The starting design was an 83-residue minibinder that laid two helices against its target, the Cro protein.

Target: MCMVQTVTPTTSQTSAHTIRWIPEAVQNLLHNNDILTRTELAKALGVARSTVYRTFDEDWSGEPSMTMLATMAGHFRVPLNRIVTEPGSAVARRRTVRLAG

Starting design: SVPTTAYVVSLLRDAIRWLNRLLRRAKQSHSEDARRRQRNYRSYIREGRKLLKMYKKLLKKLRKAFAANGGGGGAAAAAALNN

Modelled complex:
């Protein structure tokens, strides 16, 4: 098995081309709203658990749909660009605490 | 509600503006990486515009219903309610 195709900072290289959740920003946002689990988030948003589980991994990473971006932003009243990365931007990874803060 | 829907409309407009800036920046490069980013941004822009149209239509409906039930344009209805 050639791990190069999956291991070369693997998901990072693929993720460099797509908009993705900022896990720390999402986690901080949810924590500030007393949401700790994906199940709790689904309840808070009024969406199916499977939708949230498909959107977010356990560490709050993942690739958002535009619909989920709008749902999150509308519910929590945050700008969309504060909870997702700009692909290839080092600034977007500086400290989500600062952006969430 | 009208305020929440108006906020989402504003958010979608800002998000689409931001995505268009990303797309324009990606177009300045001819790398494979830049082309993949362009496709991703275009997909989000397309979906964002679709959602924006939907929420604008919803907002118009909500404002019309609010006005009919004594909102800003329903001063006469409010007076009738007092009777």
């Amino acid at each position: 098995m050639c791990m190069v195709q999956t291991v070369t900072p693997t998901t990072s290289q693929t993720s460099a081309h797509t908009i993705r959740w900022i896990p720390e920003a999402v986690q901080n946002l949810l924590h500030n709203n007393d949401i700790l689990t994906r199940t709790e988030l689904a309840k808070a948003l009024g969406v199916a658990r499977s939708t949230v589980y498909r959107t977010f991994d356990e560490d709050w990473s993942g690739e958002p749909s535009m619909t989920m971006l709008a749902t999150m932003a509308g519910h929590f009243r945050v700008p969309l660009n504060r909870i997702v990365t700009e692909p290839g931007s080092a600034v977007a990874r500086r400290r989500t605490v600062r952006l969430a803060g | 509600s009208v305020p929440t829907t108006a906020y989402v409309v504003s958010l979608l407009r800002d998000a689409i503006r931001w995505l268009n800036r990303l797309l324009r920046r990606a177009k300045q490069s001819h790398s494979e990486d830049a082309r993949r980013r362009q496709r991703n941004y275009r997909s989000y822009i397309r979906e964002g515009r679709k959602l924006l149209k939907m929420y604008k239509k919803l907002l118009k409906k909500l404002r019309k219903a609010f006005a009919a039930n004594g909102g800003g344009g329903g001063a006469a209805a409010a007076a009738a309610l007092n009777n």

On binder helix 1, Tyr7, Leu11 and Ala15 met target Arg77, Ala73 and Leu80, while Trp18 rested against target loops. Helix 2 ran from target His17 past Ile19 to Met66. The structures and binding effects described here, however plausible, were computed rather than measured. Each mutant was built from the running best, initially this design.

## Mutant 1: N40Y, Y44I

Binder Asn40 touched target Thr18 and hydrogen-bonded to the Ile19 backbone. Binder Tyr44 lay against target Ile19, Pro64, Ser65, Met66 and Leu69, bonding to the Pro64 backbone. Predicted affinity went down with N40Y and Y44I. Tyr40 reached target Thr18 and Glu63, but Ile44 kept only Met66. Losing both hydrogen bonds and the ring's broad coverage probably hurt.

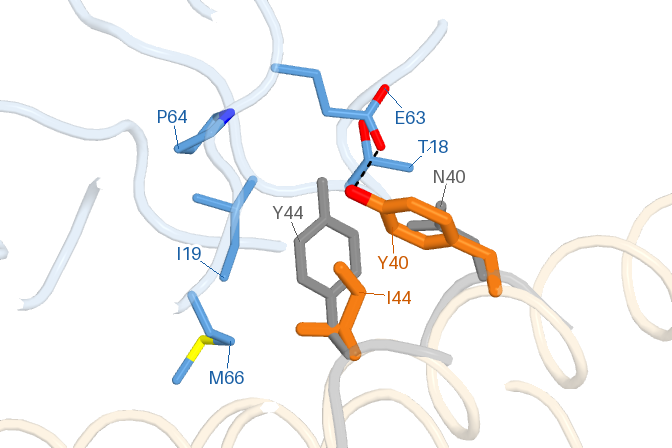
N40Y and Y44I (old side chains gray, new orange) with target Thr18, Ile19, Glu63, Pro64 and Met66 (blue). In every panel, a dashed line is a polar contact in that particular model; the discussion ignores those that don't recur across predictions.

## Mutant 2: Y7F, E47L

Binder Tyr7 leaned on target Arg77, and Glu47 on target Met66. There was reason to expect much weaker binding with Y7F and E47L. No reliable pose emerged, leaving the cost of the lost hydroxyl and charge unresolved.

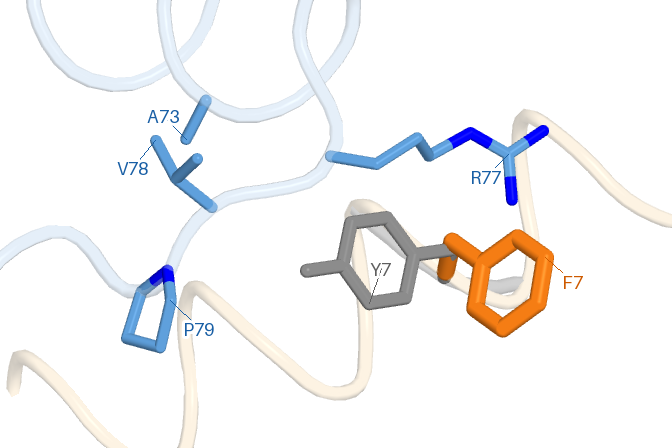
Y7F with target Ala73, Arg77, Val78 and Pro79.

## Mutant 3: R36E, Y41W

Binder Arg36 touched target His17, while Tyr41 met target Ile19 and Pro87. With R36E and Y41W, the modelled hold was far weaker. The binder could not be placed confidently; either the charge reversal or the larger ring might have interfered.

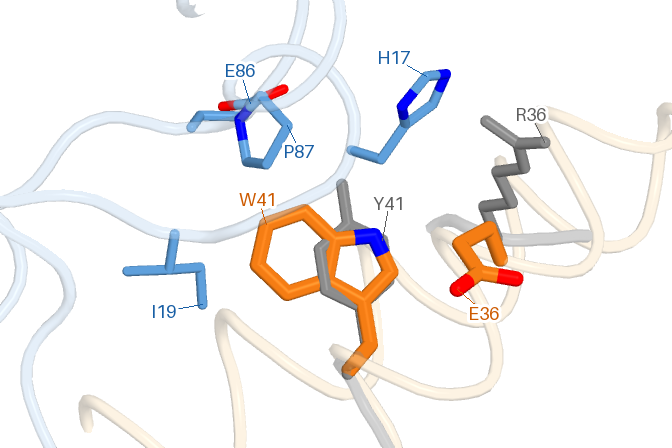
R36E and Y41W with target His17, Ile19, Glu86 and Pro87.

## Mutant 4: L11M, G48N

Binder Leu11 rested on target Ala73, and Gly48 grazed target Met66. L11M with G48N brought a large predicted affinity loss. Both new side chains only skimmed the target, the binder shifted, and its Asn40 and Tyr41 lost target Ile19. Polar asparagine may have suited the greasy Met66 neighbourhood poorly.

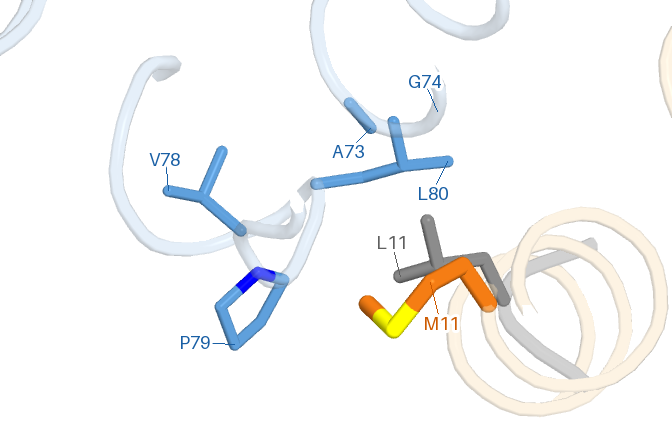
L11M with target Ala73, Val78 and Leu80.

## Mutant 5: L11Y, Y41Q

Binder Leu11 contacted target Ala73, and Tyr41 covered target Ile19 and Pro87. Given L11Y and Y41Q, expected binding was greatly diminished. Without a dependable pose, a hydroxyl on a nonpolar patch and a missing ring at 41 were only possible explanations.

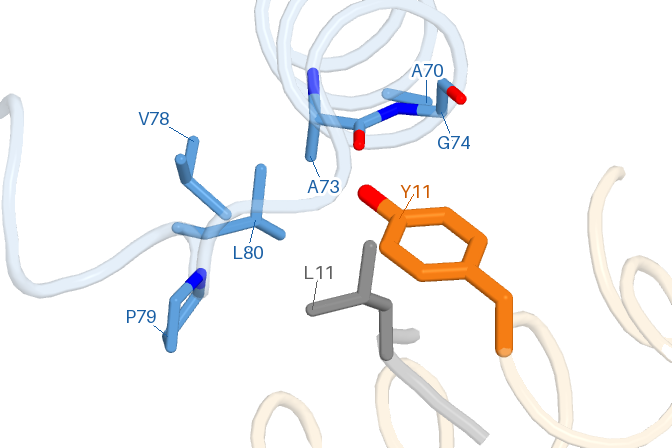
L11Y with target Ala73, Pro79 and Leu80.

## Mutant 6: L22Y, Y44F

Binder Leu22 touched target Glu86, and Tyr44 bonded to the target's Pro64 backbone. Against the running best, L22Y with Y44F was predicted to bind far more weakly. Placement was uncertain. Phenylalanine lacked the hydroxyl for that bond, though bulk at 22 could also have mattered.

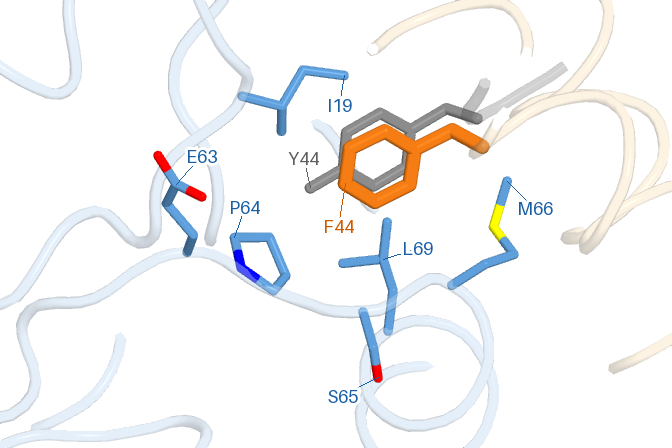
Y44F with target Ile19, Pro64 and Met66.

## Mutant 7: W18L, H30S

Binder Trp18 spanned target Ile19, Val84 and Glu86, whereas His30, in the binder's loop, had no steady partner. Predicted affinity fell sharply with W18L and H30S. No trustworthy pose resulted, perhaps because leucine could not replace the broad indole ring. The starting design remained the running best.

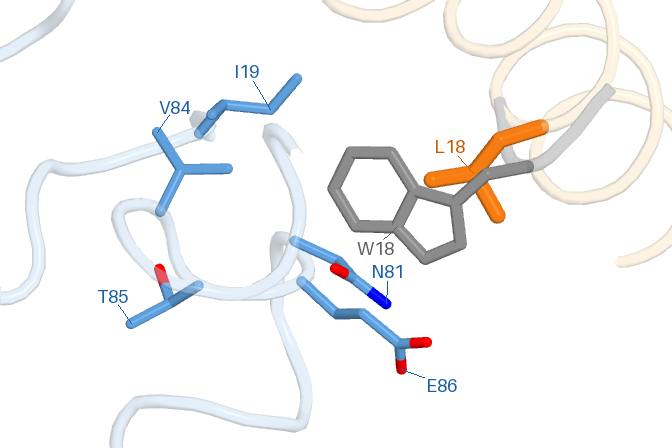
W18L with target Ile19, Val84 and Glu86.

## Mutant 8: P3S, Y41F

Binder Pro3 made no lasting contact, and Tyr41 touched target Ile19 and Pro87. There was reason to expect stronger binding from P3S and Y41F, and this became the running best.

Ser3 hydrogen-bonded to target Arg77, and Phe41 kept target Pro87. Binder Thr4, Leu11 and Trp18 gained target Gly74, Leu80 and Thr85, respectively. Closer seating of helix 1 apparently outweighed helix 2's lost bonds to the target backbone at Ile19 and Pro64.

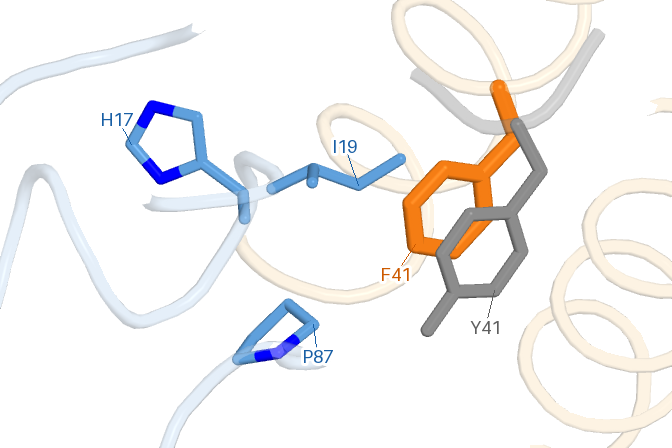
Y41F with target His17, Ile19 and Pro87.

## Mutant 9: N40S, F41A

Binder Asn40 now bonded to the target's His17 backbone, and Phe41 lay on target Pro87. With N40S and F41A, the predicted hold was weaker. Ser40 preserved the bond but Ala41 made no steady contact, pointing to the missing ring as the likelier cause.

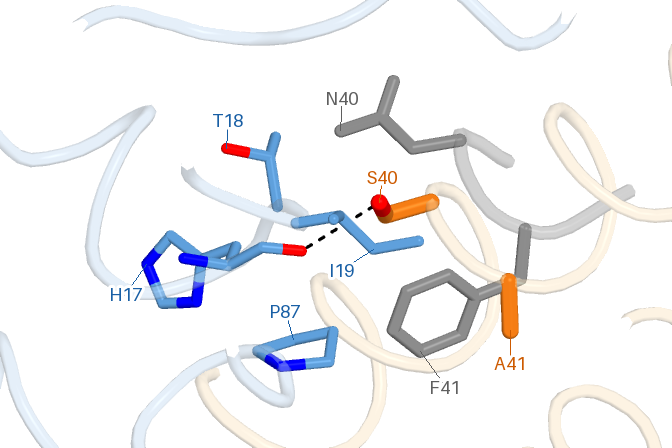
N40S and F41A with target His17, Ile19 and Pro87.

## Mutant 10: S3P, R49K

Binder Ser3 bonded to target Arg77, while Arg49 had no stable target contact. S3P with R49K gave a predicted loss of affinity. Pro3 merely brushed Arg77, and contacts with target Ala70, Gly74 and Thr85 were lost. Since Lys49 also stayed off the target, serine had probably contributed to the earlier gain.

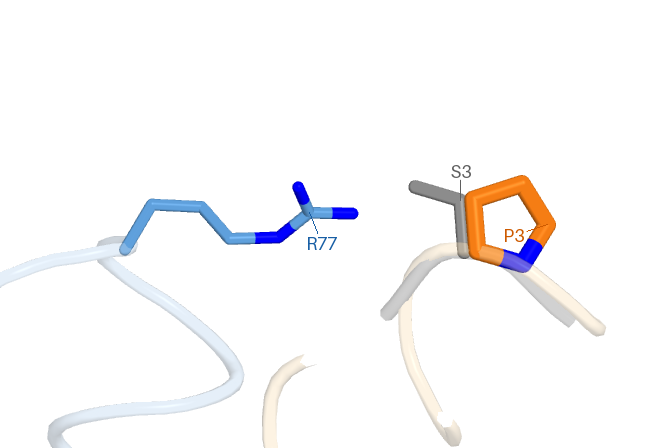
S3P with target Arg77.

## Mutant 11: Y7L, R37Y

Binder Tyr7 touched target Ala73 and Arg77 and bonded to the Val78 backbone; binder Arg37 met target Ala16, His17 and Pro87. Given Y7L and R37Y, modelled binding was much diminished. Leu7 retained only Arg77, and Tyr37 lost Ala16. Helix 1 shed other contacts too, possibly because leucine could not anchor it with a hydrogen bond.

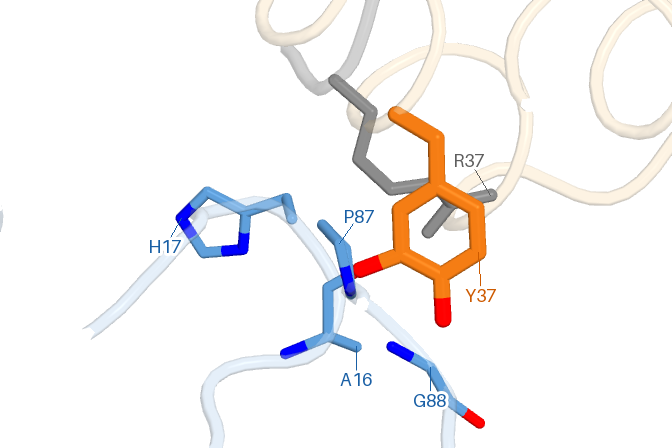
R37Y with target Ala16, His17 and Pro87.

## Mutant 12: Y7H, R37S

Y7H and R37S replaced the same binder residues, Tyr7 beside target Arg77 and Arg37 beside target His17. Compared with the running best, computed binding was far weaker. The binder moved, His7 kept only Arg77, and Ser37 bonded to the His17 backbone but lost target Ala16 and Pro87. Both replacements may have been too short.

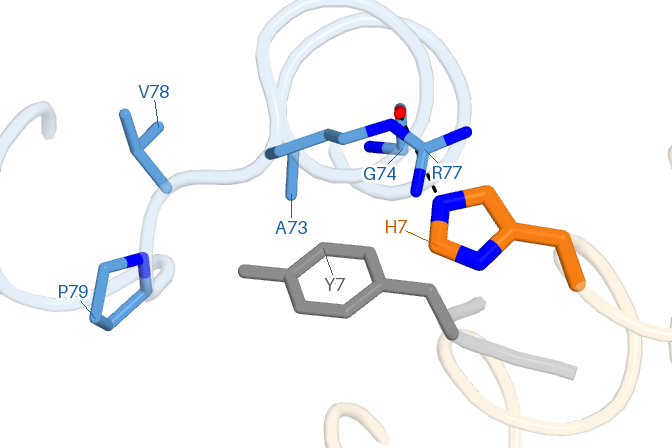
Y7H with target Ala73, Arg77 and Val78.

## Mutant 13: A15M, Y55L

Binder Ala15 scarcely reached target Met66 and Leu80, while Tyr55 rested on target Ala70. Predicted affinity dropped with A15M and Y55L. Met15 engaged both neighbours, but Leu55 lost contact and binder Tyr7 lost its backbone bond. The added packing seemingly failed to compensate.

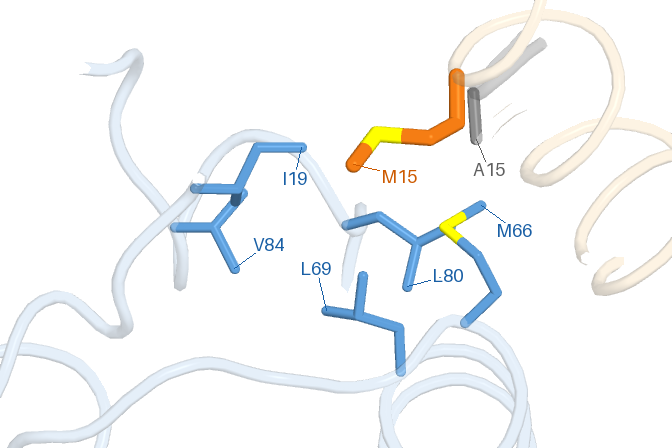
A15M with target Met66, Leu69 and Leu80.

## Mutant 14: W18Y, R25G

Binder Trp18 covered target Ile19, Leu80 and Val84 through Glu86, and Arg25 formed a salt bridge with that glutamate. W18Y with R25G was expected to weaken binding greatly. No convincing pose remained. A smaller ring, a lost charge and glycine's tendency to loosen helices were all plausible causes.

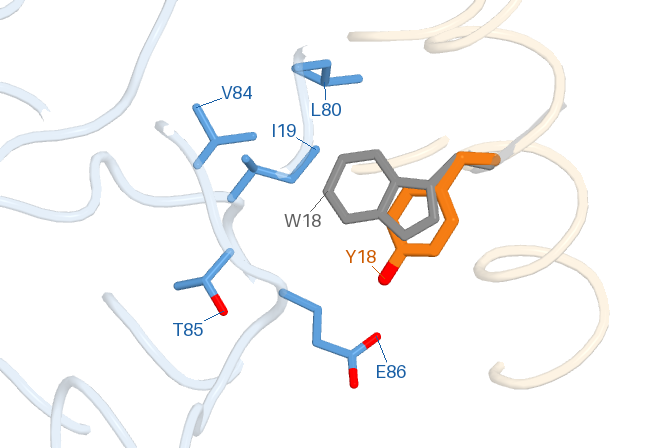
W18Y with target Ile19, Leu80, Val84 and Glu86.

## Mutant 15: L11F, G48A

Binder Leu11 touched target Ala73, Pro79 and Leu80, while Gly48 hardly met target Met66. With L11F and G48A, the predicted hold was far stronger, and this replaced mutant 8 as the running best.

Phe11 kept leucine's partners and added target Leu69, and Ala48 settled against Met66. Binder Tyr7 gained a bond to the target's Arg77 backbone, and Ala15 engaged target Leu80. Both substitutions probably filled hydrophobic space without adding polar groups, though neither was tested alone.

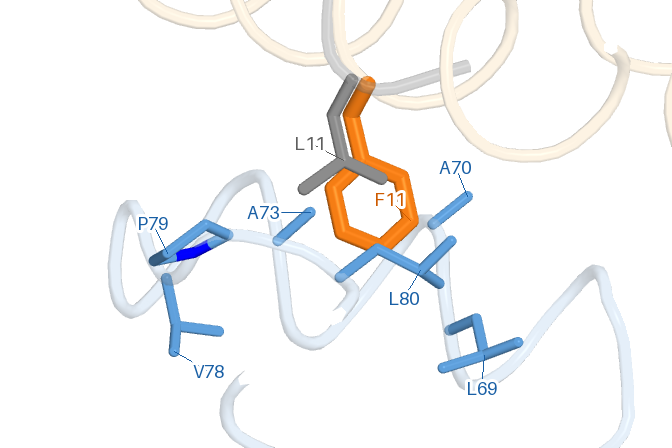
L11F with target Leu69, Ala73, Pro79 and Leu80.

## Mutant 16: S3P, F11L

Binder Ser3 bonded to target Arg77, and Phe11 sat among target Leu69, Ala73, Pro79 and Leu80. S3P with F11L produced a large predicted affinity loss. Pro3 made no steady contact, and Leu11 kept only Ala73. Binder Phe41 and Ala48 apparently could not sustain the gains by themselves.

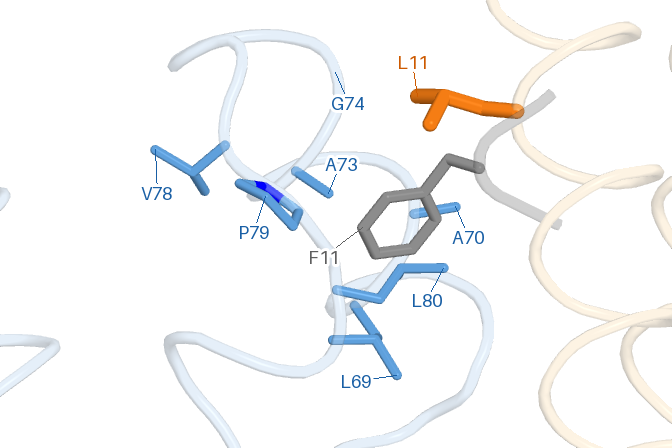
F11L with target Leu69, Ala73, Pro79 and Leu80.

## The design and its interface

The overall best was mutant 15, carrying P3S, L11F, Y41F and G48A, with far stronger predicted binding than the start and a confidently modelled interface.

Final design: SVSTTAYVVSFLRDAIRWLNRLLRRAKQSHSEDARRRQRNFRSYIREARKLLKMYKKLLKKLRKAFAANGGGGGAAAAAALNN

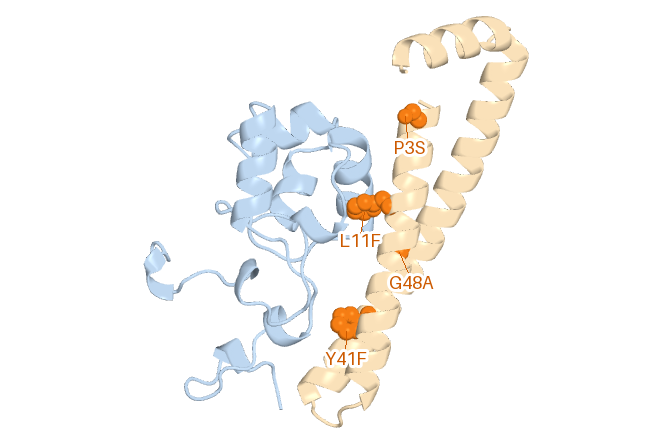
The final complex, with the target pale blue, the binder pale orange and the substituted side chains as orange spheres.

Because substitutions came in pairs, preferences at single positions remained inferences. On binder helix 1, the predictions favored serine at 3 and tyrosine at 7 for hydrogen bonds around target Arg77, and phenylalanine at 11 for the hydrophobic patch between target Leu69 and Leu80. They also favored keeping broad Trp18 against the target's loops and positive Arg25 opposite target Glu86.

On helix 2, they favored long Arg37 and polar Asn40 near target His17, phenylalanine at 41 on target Pro87, and Tyr44 for packing and hydrogen bonding around target Ile19 and Glu63. Small, nonpolar Ala48 suited target Met66, and Tyr55 reached target Ala70. The predictions argued against proline at 3, asparagine at 48, and trimming the aromatic side chains at 7, 11, 18, 41, 44 and 55.